A phenylalanine on a helix of CD209 antigen-like protein E, from notothenioid fishes, lies among other aromatic rings beside an exposed β-strand. This surface was the site for a 72-residue minibinder. Every structure and outcome described here was computed, and none was measured.

Target sequence: MFGSSCYFFSTQRRSWDDGRRDCEKRGADLVIIDSRQEQAFLTGFSPAAWVGMTDREREGTWVWVDGTPVNRQSLLWAPGQPDDSLGGEDCGDLRTMTQFLGLNDVNCIVRLQWICEKSLTEL

Starting binder: DDDDDDDDVPGLDIDLTTVIIALGGKLTLGTDLILKPREDSDEEPTEETYKKALKKVQKWLKRTIKVVKKYQ

Predicted structure:
């Protein structure tokens, strides 16, 4: 979601699960990226940040935190990503380094900044 | 790149939470900053430690504002 959302950007670094827990305390969850436009907007805020996707349920099968499947072709992945060769259960992060721009998979215990999203309900 | 990756200031936790509300094609920016001594550090933060932290926060805020202005 892009227009009608509240985003929280951390400067602390925590594991994916700890970052998700912080989002939940705020009434939010880790960000779900719905479009390349949303991805481009979010990419500018930190060098690396957790987003709300993981393949922990089934290796190689990426899902968002709301249970919907990740469409791997709809978003920009960093070169060579996702990379299953490092094994294990991975989580998704958003990178902004010059030669490593886009979505990336990394072990969920790595400490990164994170992005929360809360959908705003218009009445 | 090293400055962004090395935003750690010895002995001090920087907790800058940035909230962006996207509504009706407009962005509203709010920030909240907490600086506190790191529990896992032997180094006591000094006034210079806090000054360094604030300079890093200013750099981060300038980048944040630049991105927000781009999408206004």
């Amino acid at each position: 979601m892009f227009g009608s959302s509240c985003y929280f950007f951390s400067t602390q670094r925590r594991s994916w699960d700890d970052g998700r827990r912080d989002c939940e305390k705020r009434g939010a969850d880790l960000v779900i990226i719905d479009s390349r436009q949303e991805q481009a907007f979010l990419t500018g805020f930190s060098p690396a940040a957790w987003v709300g996707m993981t393949d922990r349920e089934r290796e190689g099968t990426w899902v968002w935190v709301d249970g919907t499947p990740v469409n791997r072709q709809s978003l920009l992945w960093a070169p060579g990503q996702p990379d299953d060769s490092l094994g294990g259960e991975d989580c998704g992060d958003l990178r902004t380094m010059t030669q490593f721009l886009g979505l990336n998979d990394v072990n969920c215990i790595v400490r990164l900044q994170w992005i929360c999203e809360k959908s705003l309900t218009e009445l | 790149d090293d400055d962004d990756d090395d935003d750690d200031v010895p002995g001090l936790d920087i907790d800058l939470t940035t909230v962006i509300i996207a509504l009706g094609g407009k962005l509203t920016l709010g920030t909240d900053l907490i600086l506190k001594p790191r529990e896992d550090s032997d180094e006591e933060p000094t006034e210079e430690t806090y000054k360094k932290a604030l300079k890093k926060v200013q750099k981060w805020l300038k980048r944040t504002i630049k991105v927000v202005k781009k999408y206004q």

In the starting model, the binder's first strand paired with the target's backbone at Ser5, Tyr7, Phe9 and Thr11, while its helix lay across the target's Phe41 and Phe45. Each trial made substitutions in the binder and was compared with the parent, the best design up to that point.

## Trial 1: Position 20

Ile20→Val was favored by the calculation and was carried forward. Valine kept this strand position's backbone hydrogen bond to the target's Tyr7 and its packing on Phe9 and Phe45, but lost Phe41. Elsewhere, binder Thr17 gained contacts with the target's Phe8 and Arg26, and binder Arg63 with Phe45. The shorter side chain may have let the strand settle differently.

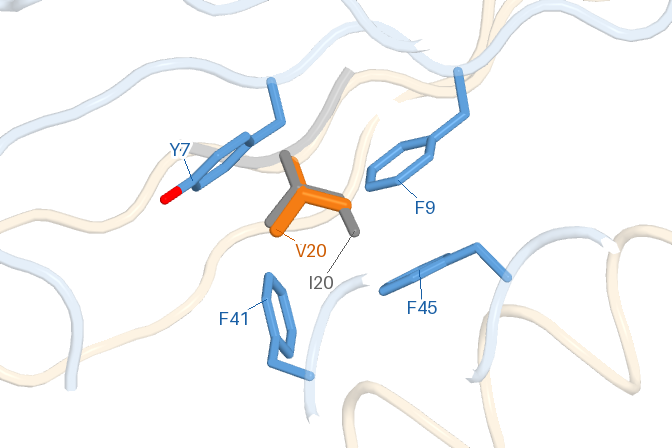
Ile20→Val beside the target's Tyr7, Phe9, Phe41 and Phe45, with the old side chain gray, the new one orange and target residues blue. Here and below, any dashes link polar atoms that lie close in one sampled model; the text goes by what most predictions agree on, which may be fewer bonds.

## Trial 2: Positions 18 and 22

The calculation favored Thr18→Val/Ala22→Val, which became the parent. Both strand positions kept their backbone bonds. Val18 rested on the target's Phe9, as threonine had, and Val22 added packing on Tyr7. Valine suits β-strands and offers a nonpolar surface to aromatic rings, although the two contributions could not be separated.

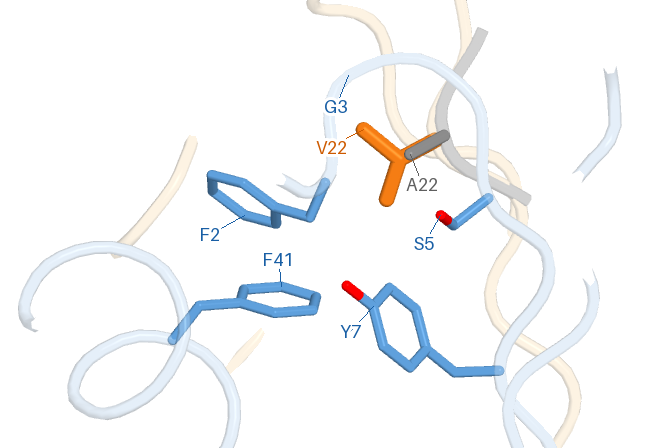
Ala22→Val among the target's Phe2, Ser5, Tyr7 and Phe41.

## Trial 3: Positions 22 and 71

Val22→Tyr/Tyr71→Ile was disfavored. Tyr22 packed on the target's Phe2 instead of Tyr7. On the binder's helix, Ile71 still touched the target's Phe41 but could not make the hydrogen bond that tyrosine had made to its backbone. Binder Val68 also left the target's Phe45. Any of these losses might have mattered.

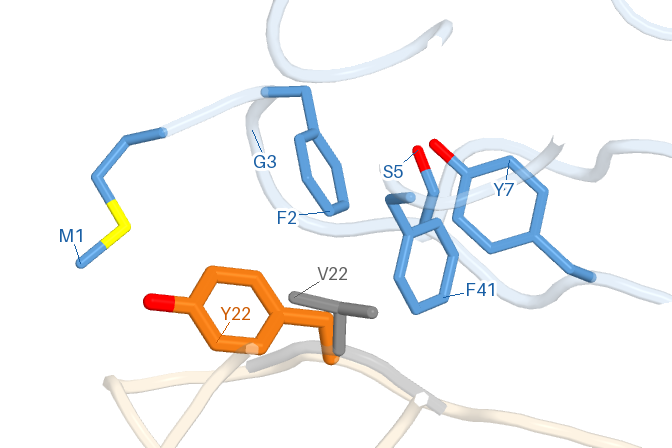
Val22→Tyr near the target's Phe2, Ser5, Tyr7 and Phe41.

## Trial 4: Positions 20, 60 and 71

Val20→Phe/Trp60→Arg/Tyr71→Phe was strongly disfavored, and no reliable complex emerged. In the parent, Val20 had sat against the target's Phe9 and Phe45, and helix residue Trp60 against Thr11 and Gln113. Crowding at position 20 or the loss of the indole could have been responsible, but there were no new contacts to test either idea.

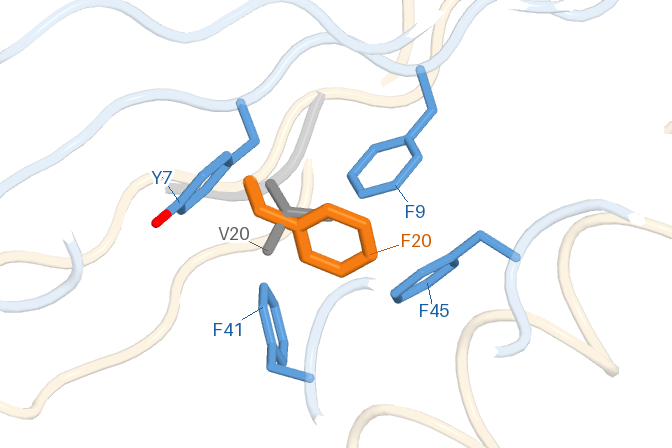
Val20→Phe with the target's Tyr7, Phe9, Phe41 and Phe45.

## Trial 5: Positions 16, 27 and 71

The calculation strongly disfavored Leu16→Tyr/Leu27→His/Tyr71→Met and could not place the binder with confidence. Leu16 had packed on the target's Thr11 and bonded to it through its backbone. Leu27, on the second strand, had joined Tyr71 against the target's Phe41. Added bulk at 16 or polarity at 27 may have disturbed these contacts.

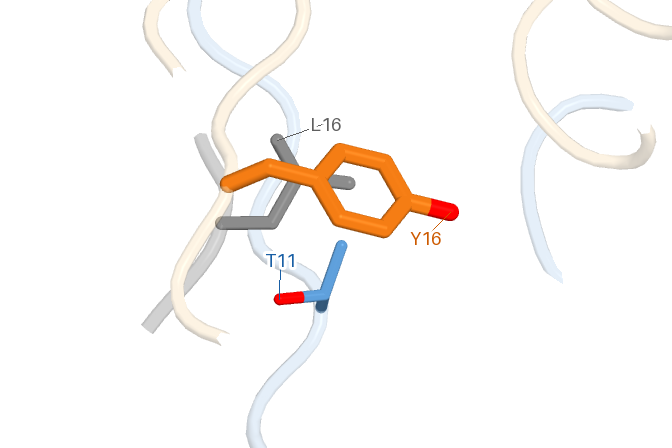
Leu16→Tyr next to the target's Thr11.

## Trial 6: Positions 20 and 60

Val20→Tyr/Trp60→Gln was heavily disfavored, leaving the binder's position uncertain. As in trial 4, a ring replaced the valine facing the target's Phe9 and Phe45, while a polar side chain replaced the tryptophan on Thr11. The two possible causes remained entangled.

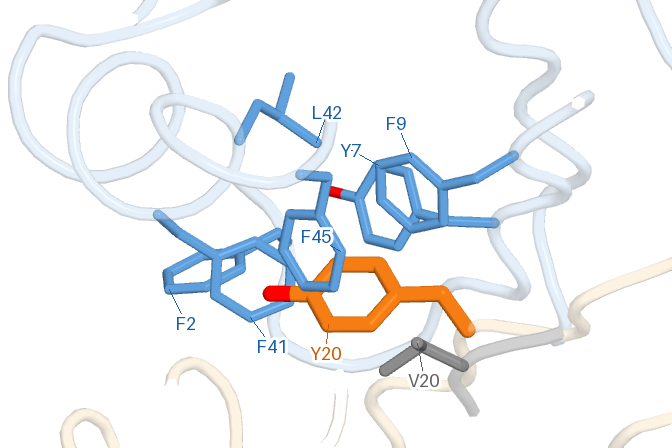
Val20→Tyr laid onto the parent's pose, among the target's Tyr7, Phe9, Phe41 and Phe45.

## Trial 7: Positions 20 and 63

Val20→Ile/Arg63→Asn made no clear difference to the calculation, and the parent stayed. Ile20 reached the target's Phe41 again, while binder Val18 lost its packing on Phe9. Asn63, on the helix, bonded to the backbone of the target's Gly44, which arginine had only grazed. Given trial 1, a cost at 20 may have offset a gain at 63.

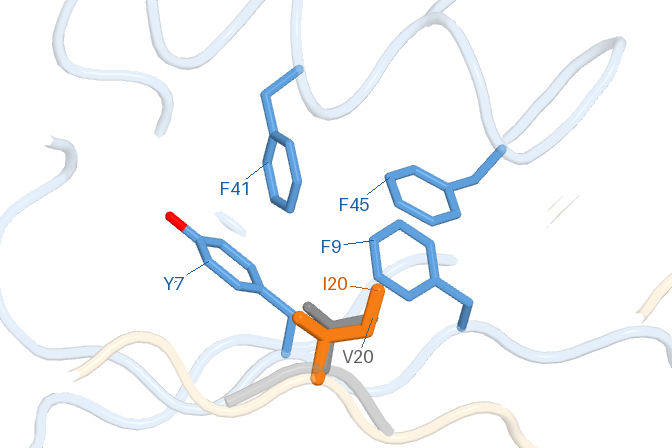
Val20→Ile beside the target's Tyr7, Phe9, Phe41 and Phe45.

## Trial 8: Positions 15 and 22

Asp15→His/Val22→Ala was disfavored by the calculation. His15 lay on the target's Gln12, as the strand's aspartate had. Ala22 touched the target's Phe2 but gave up Tyr7, and binder Tyr71 lost its bond to the Phe41 backbone. Together with trials 2 and 3, this suggested that packing on Tyr7 was useful.

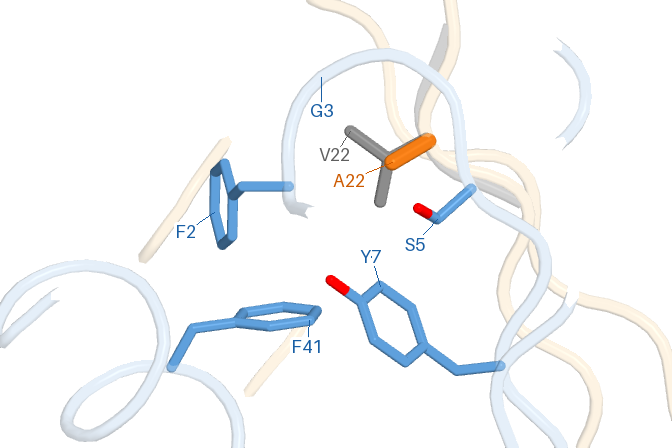
Val22→Ala near the target's Phe2, Ser5 and Tyr7.

## Trial 9: Positions 4 and 60

Asp4→Ile/Trp60→Tyr was favored and gave the next parent. In the binder's N-terminal loop, Ile4 packed on the target's Thr11, where aspartate had found no steady partner. Tyr60 lost Gln113 but kept Thr11 and bonded to the Phe45 backbone, as did binder Arg63. Binder Asp3 formed a salt bridge with the target's Arg13. The pair appeared to secure both loop and helix.

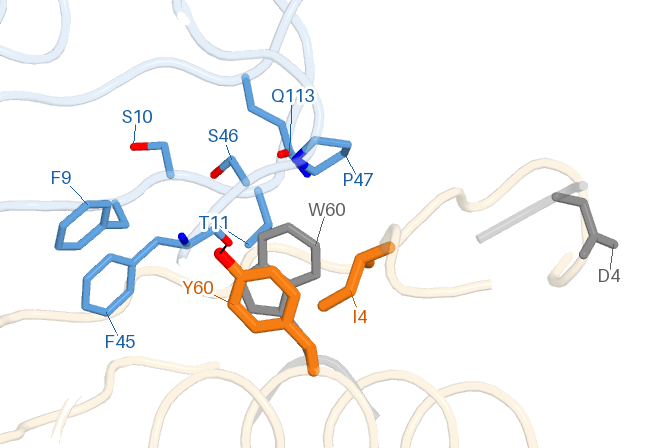
Asp4→Ile and Trp60→Tyr around the target's Thr11, Phe45, Pro47 and Gln113.

## Trial 10: Positions 17 and 63

The calculation disfavored Thr17→Phe/Arg63→Asn. Phe17 spread over the target's Phe9, Ser10, Arg26 and Trp114, but lacked threonine's packing on Phe8 and hydrogen bond to Arg26. Asn63 lost arginine's bond to the Phe45 backbone and only brushed Gly44. Broader packing apparently did not repay the lost polar contacts.

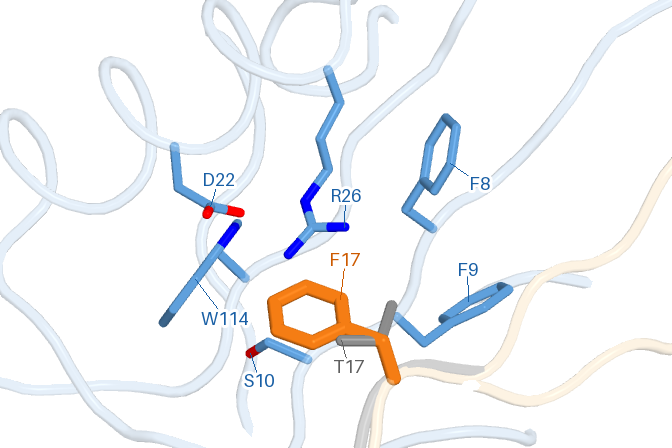
Thr17→Phe among the target's Phe8, Phe9, Ser10, Arg26 and Trp114.

## Trial 11: Positions 3, 14 and 15

Asp3→Ser/Ile14→Phe/Asp15→Ser was disfavored. Asp3 had engaged the target's Arg13, Pro47 and Gln113, whereas serine held none of them. Strand position 14 remained marginal, and Ser15 bonded to the target's Gln12. Binder Ile4 also left Thr11, and binder Tyr60 lost its bond to Phe45. Removing the carboxylate at 3 plausibly loosened the loop.

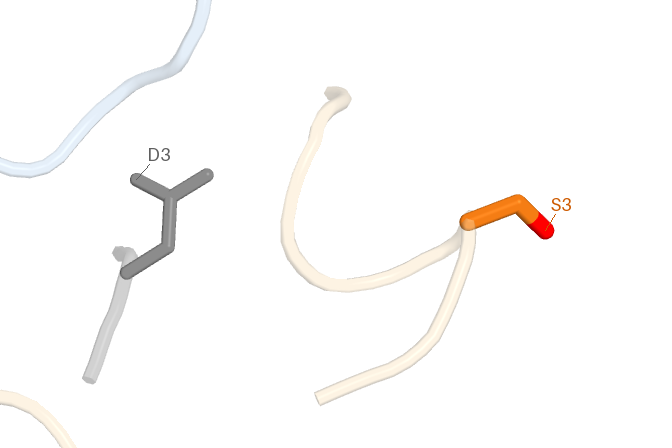
Asp3→Ser, with the parent laid onto the new pose and no target residue close enough to draw.

## Trial 12: Position 27

Leu27→Ile was neither favored nor disfavored, so leucine remained. Both isomers packed on the target's Phe41. Binder Val20 gained that ring while binder Val18 lost its packing on Phe9. The position seemed to accept either aliphatic shape.

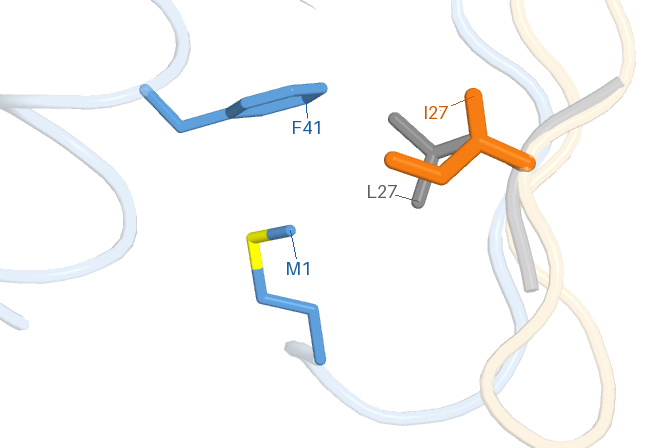
Leu27→Ile beside the target's Met1 and Phe41.

## Trial 13: Positions 3, 15 and 60

Asp3→Met/Asp15→Asn/Tyr60→Phe was strongly disfavored by the calculation. Met3 packed on the target's Pro47 and Gln113 but could not pair with Arg13, and Asn15 scarcely reached Gln12. Phe60 stayed on Thr11 without a hydroxyl for the Phe45 backbone. Binder Arg63 lost its bond there too, and binder Leu16 its backbone pairing with Thr11. These polar losses probably compounded one another.

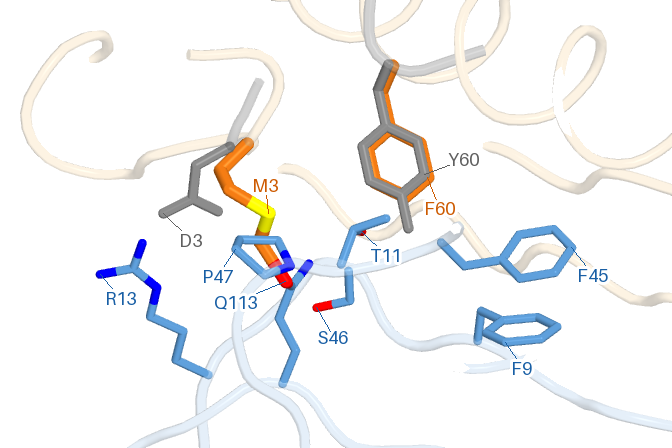
Asp3→Met and Tyr60→Phe near the target's Thr11, Arg13, Phe45, Pro47 and Gln113.

## Trial 14: Positions 2, 67 and 71

The calculation favored Asp2→Asn/Val67→Ile/Tyr71→Phe, and all three were kept. Asn2 skimmed the target from Gly44 to Pro47, where aspartate had made no steady contact. On the helix, Ile67 retained valine's contacts with the target's Gly44 and Phe45. Phe71 kept its packing on Phe41, lost the hydrogen bond and traded Phe2 for Ala40. Binder Val20 gained the target's Phe41, and binder Asp13 bonded to Gln12. Better nonpolar fit may have outweighed the losses, which included binder Arg63's bond to Phe45.

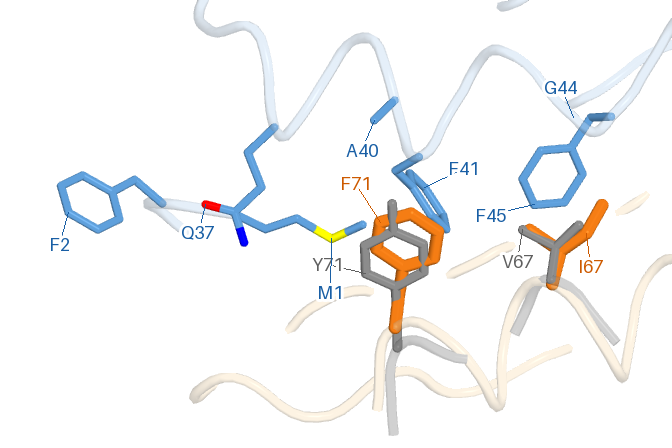
Val67→Ile and Tyr71→Phe against the target's Ala40, Phe41, Gly44 and Phe45.

## Trial 15: Positions 13 and 16

Asp13→Pro/Leu16→Phe was sharply disfavored and yielded no dependable structure of the complex. Asp13 had bonded to the target's Gln12, and Leu16 had held Thr11. Proline may have distorted the strand, or a ring at 16 may have been too large, as suspected in trial 5.

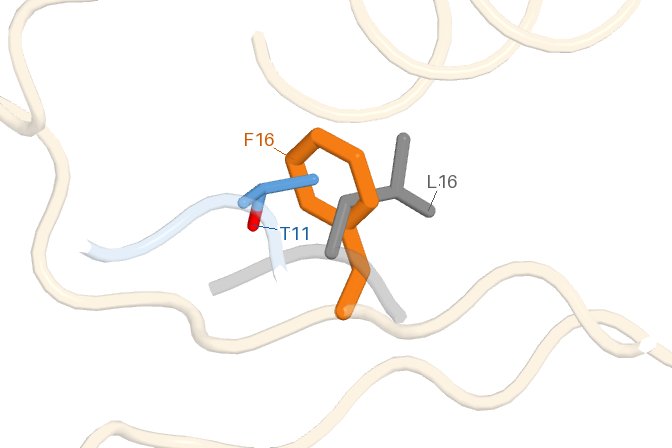
Leu16→Phe next to the target's Thr11.

## Trial 16: Positions 19 and 64

Val19→Ile/Thr64→Lys was favored by the calculation and became the parent. Ile19 kept the strand's contact with the target's Phe8. Lys64, on the helix, packed on Phe45 as threonine had and also bonded to its backbone, while binder Tyr60 lost that bond. Binder Asp32 gained a salt bridge with the target's Arg26. Lysine's nonpolar stem and terminal amine may suit a ring beside an accessible carbonyl, though neither substitution was tested alone.

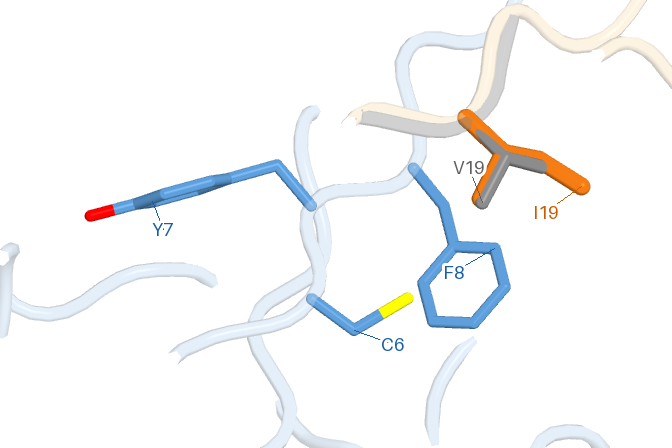
Val19→Ile beside the target's Cys6, Tyr7 and Phe8.

## Trial 17: Positions 15 and 20

The calculation strongly disfavored Asp15→Ser/Val20→Ala. Ala20 kept the backbone bond to the target's Tyr7 but lost Phe9, Phe41 and Phe45, and Ser15 drew away from Gln12. New contacts between binder Asp1 and the target's Arg13 did not compensate. A void among the three rings was the likeliest explanation.

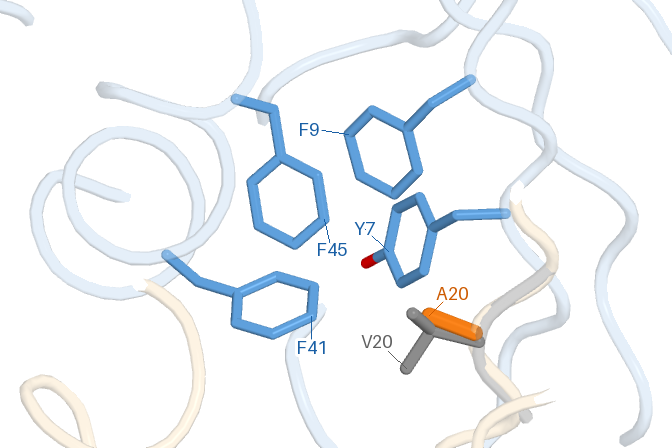
Val20→Ala with the target's Tyr7, Phe9, Phe41 and Phe45.

## Trial 18: Positions 20 and 22

Val20→Gln/Val22→Ile was heavily disfavored, with no trustworthy placement of the binder. The valines had packed on the target's phenylalanine cluster and Tyr7, respectively. Burying an amide among nonpolar rings seemed the more probable cause, although the extra bulk at 22 could not be excluded.

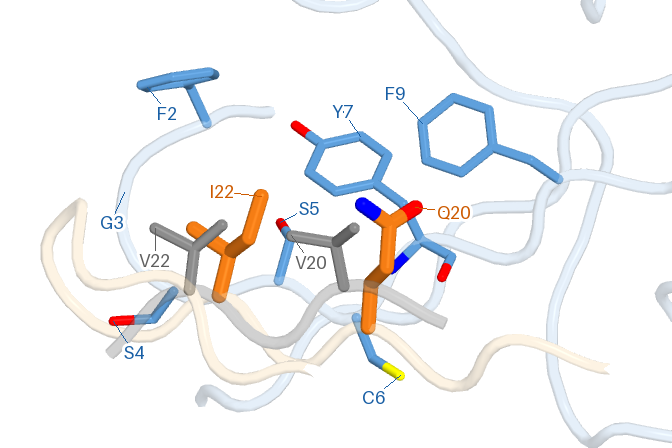
Val20→Gln and Val22→Ile laid onto the parent's pose, near the target's Phe2, Ser5, Tyr7 and Phe9.

## Trial 19: Positions 15, 21 and 22

Asp15→Gln/Ile21→Ser/Val22→Thr was disfavored. Gln15 stayed on the target's Gln12, and strand position 21 remained peripheral. Thr22 bonded to the backbone at the target's Gly3 and Ser5 but lost Tyr7. Binder Leu27 also left the target's Phe41, and binder Asp13 released Gln12. The new bonds apparently could not make up for these losses.

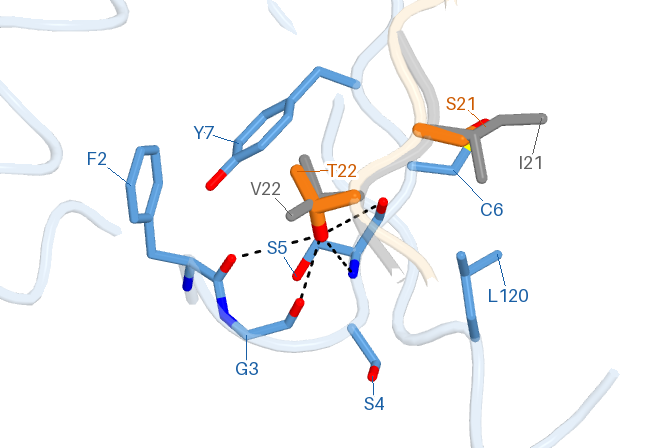
Ile21→Ser and Val22→Thr near the target's Gly3, Ser5, Cys6 and Tyr7.

## What the target asks of a binder

The best design came from trial 16. The calculation strongly favored it over the start and modelled its interface with confidence. It carried Asp2→Asn/Asp4→Ile/Thr18→Val/Val19→Ile/Ile20→Val/Ala22→Val/Trp60→Tyr/Thr64→Lys/Val67→Ile/Tyr71→Phe.

Final binder: DNDIDDDDVPGLDIDLTVIVIVLGGKLTLGTDLILKPREDSDEEPTEETYKKALKKVQKYLKRKIKIVKKFQ

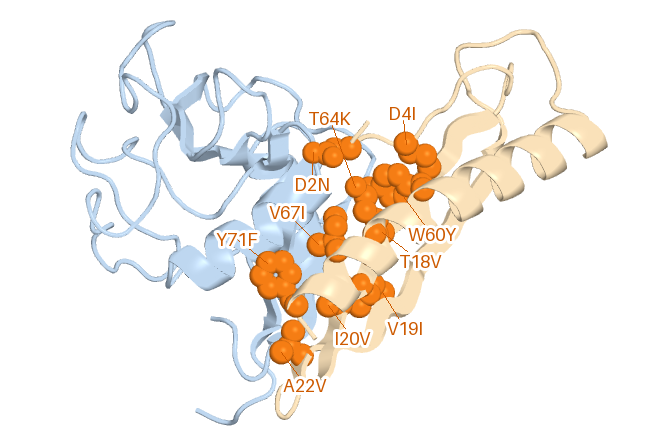
The final complex, with the target pale blue, the binder pale orange and side chains that differ from the start as orange spheres.

The predictions favor a strand that pairs with the target from Ser5 to Thr11 through binder positions 22, 20, 18 and 16, with aliphatic side chains throughout. Valine suited position 20, among the target's Phe9, Phe41 and Phe45, and position 22, against Tyr7. Binder Leu27 or Ile27, Ile67 and Phe71 covered the target's helix phenylalanines from other sides.

Around this core, the predictions favor polar partners for the target: Asp3 for Arg13 and Gln113, Thr17 and Asp32 for Arg26, and Lys64 for the Phe45 backbone. Ile4 and Tyr60 supplied packing on the target's Thr11.

The predictions argue against aromatic, polar or very small side chains at binder position 20, rings at 16, nonaromatic polar residues at 60, and loss of the carboxylate at 3 or the Tyr7 contact at 22. Each of these was tried alongside other substitutions, so the individual lessons remain inferences.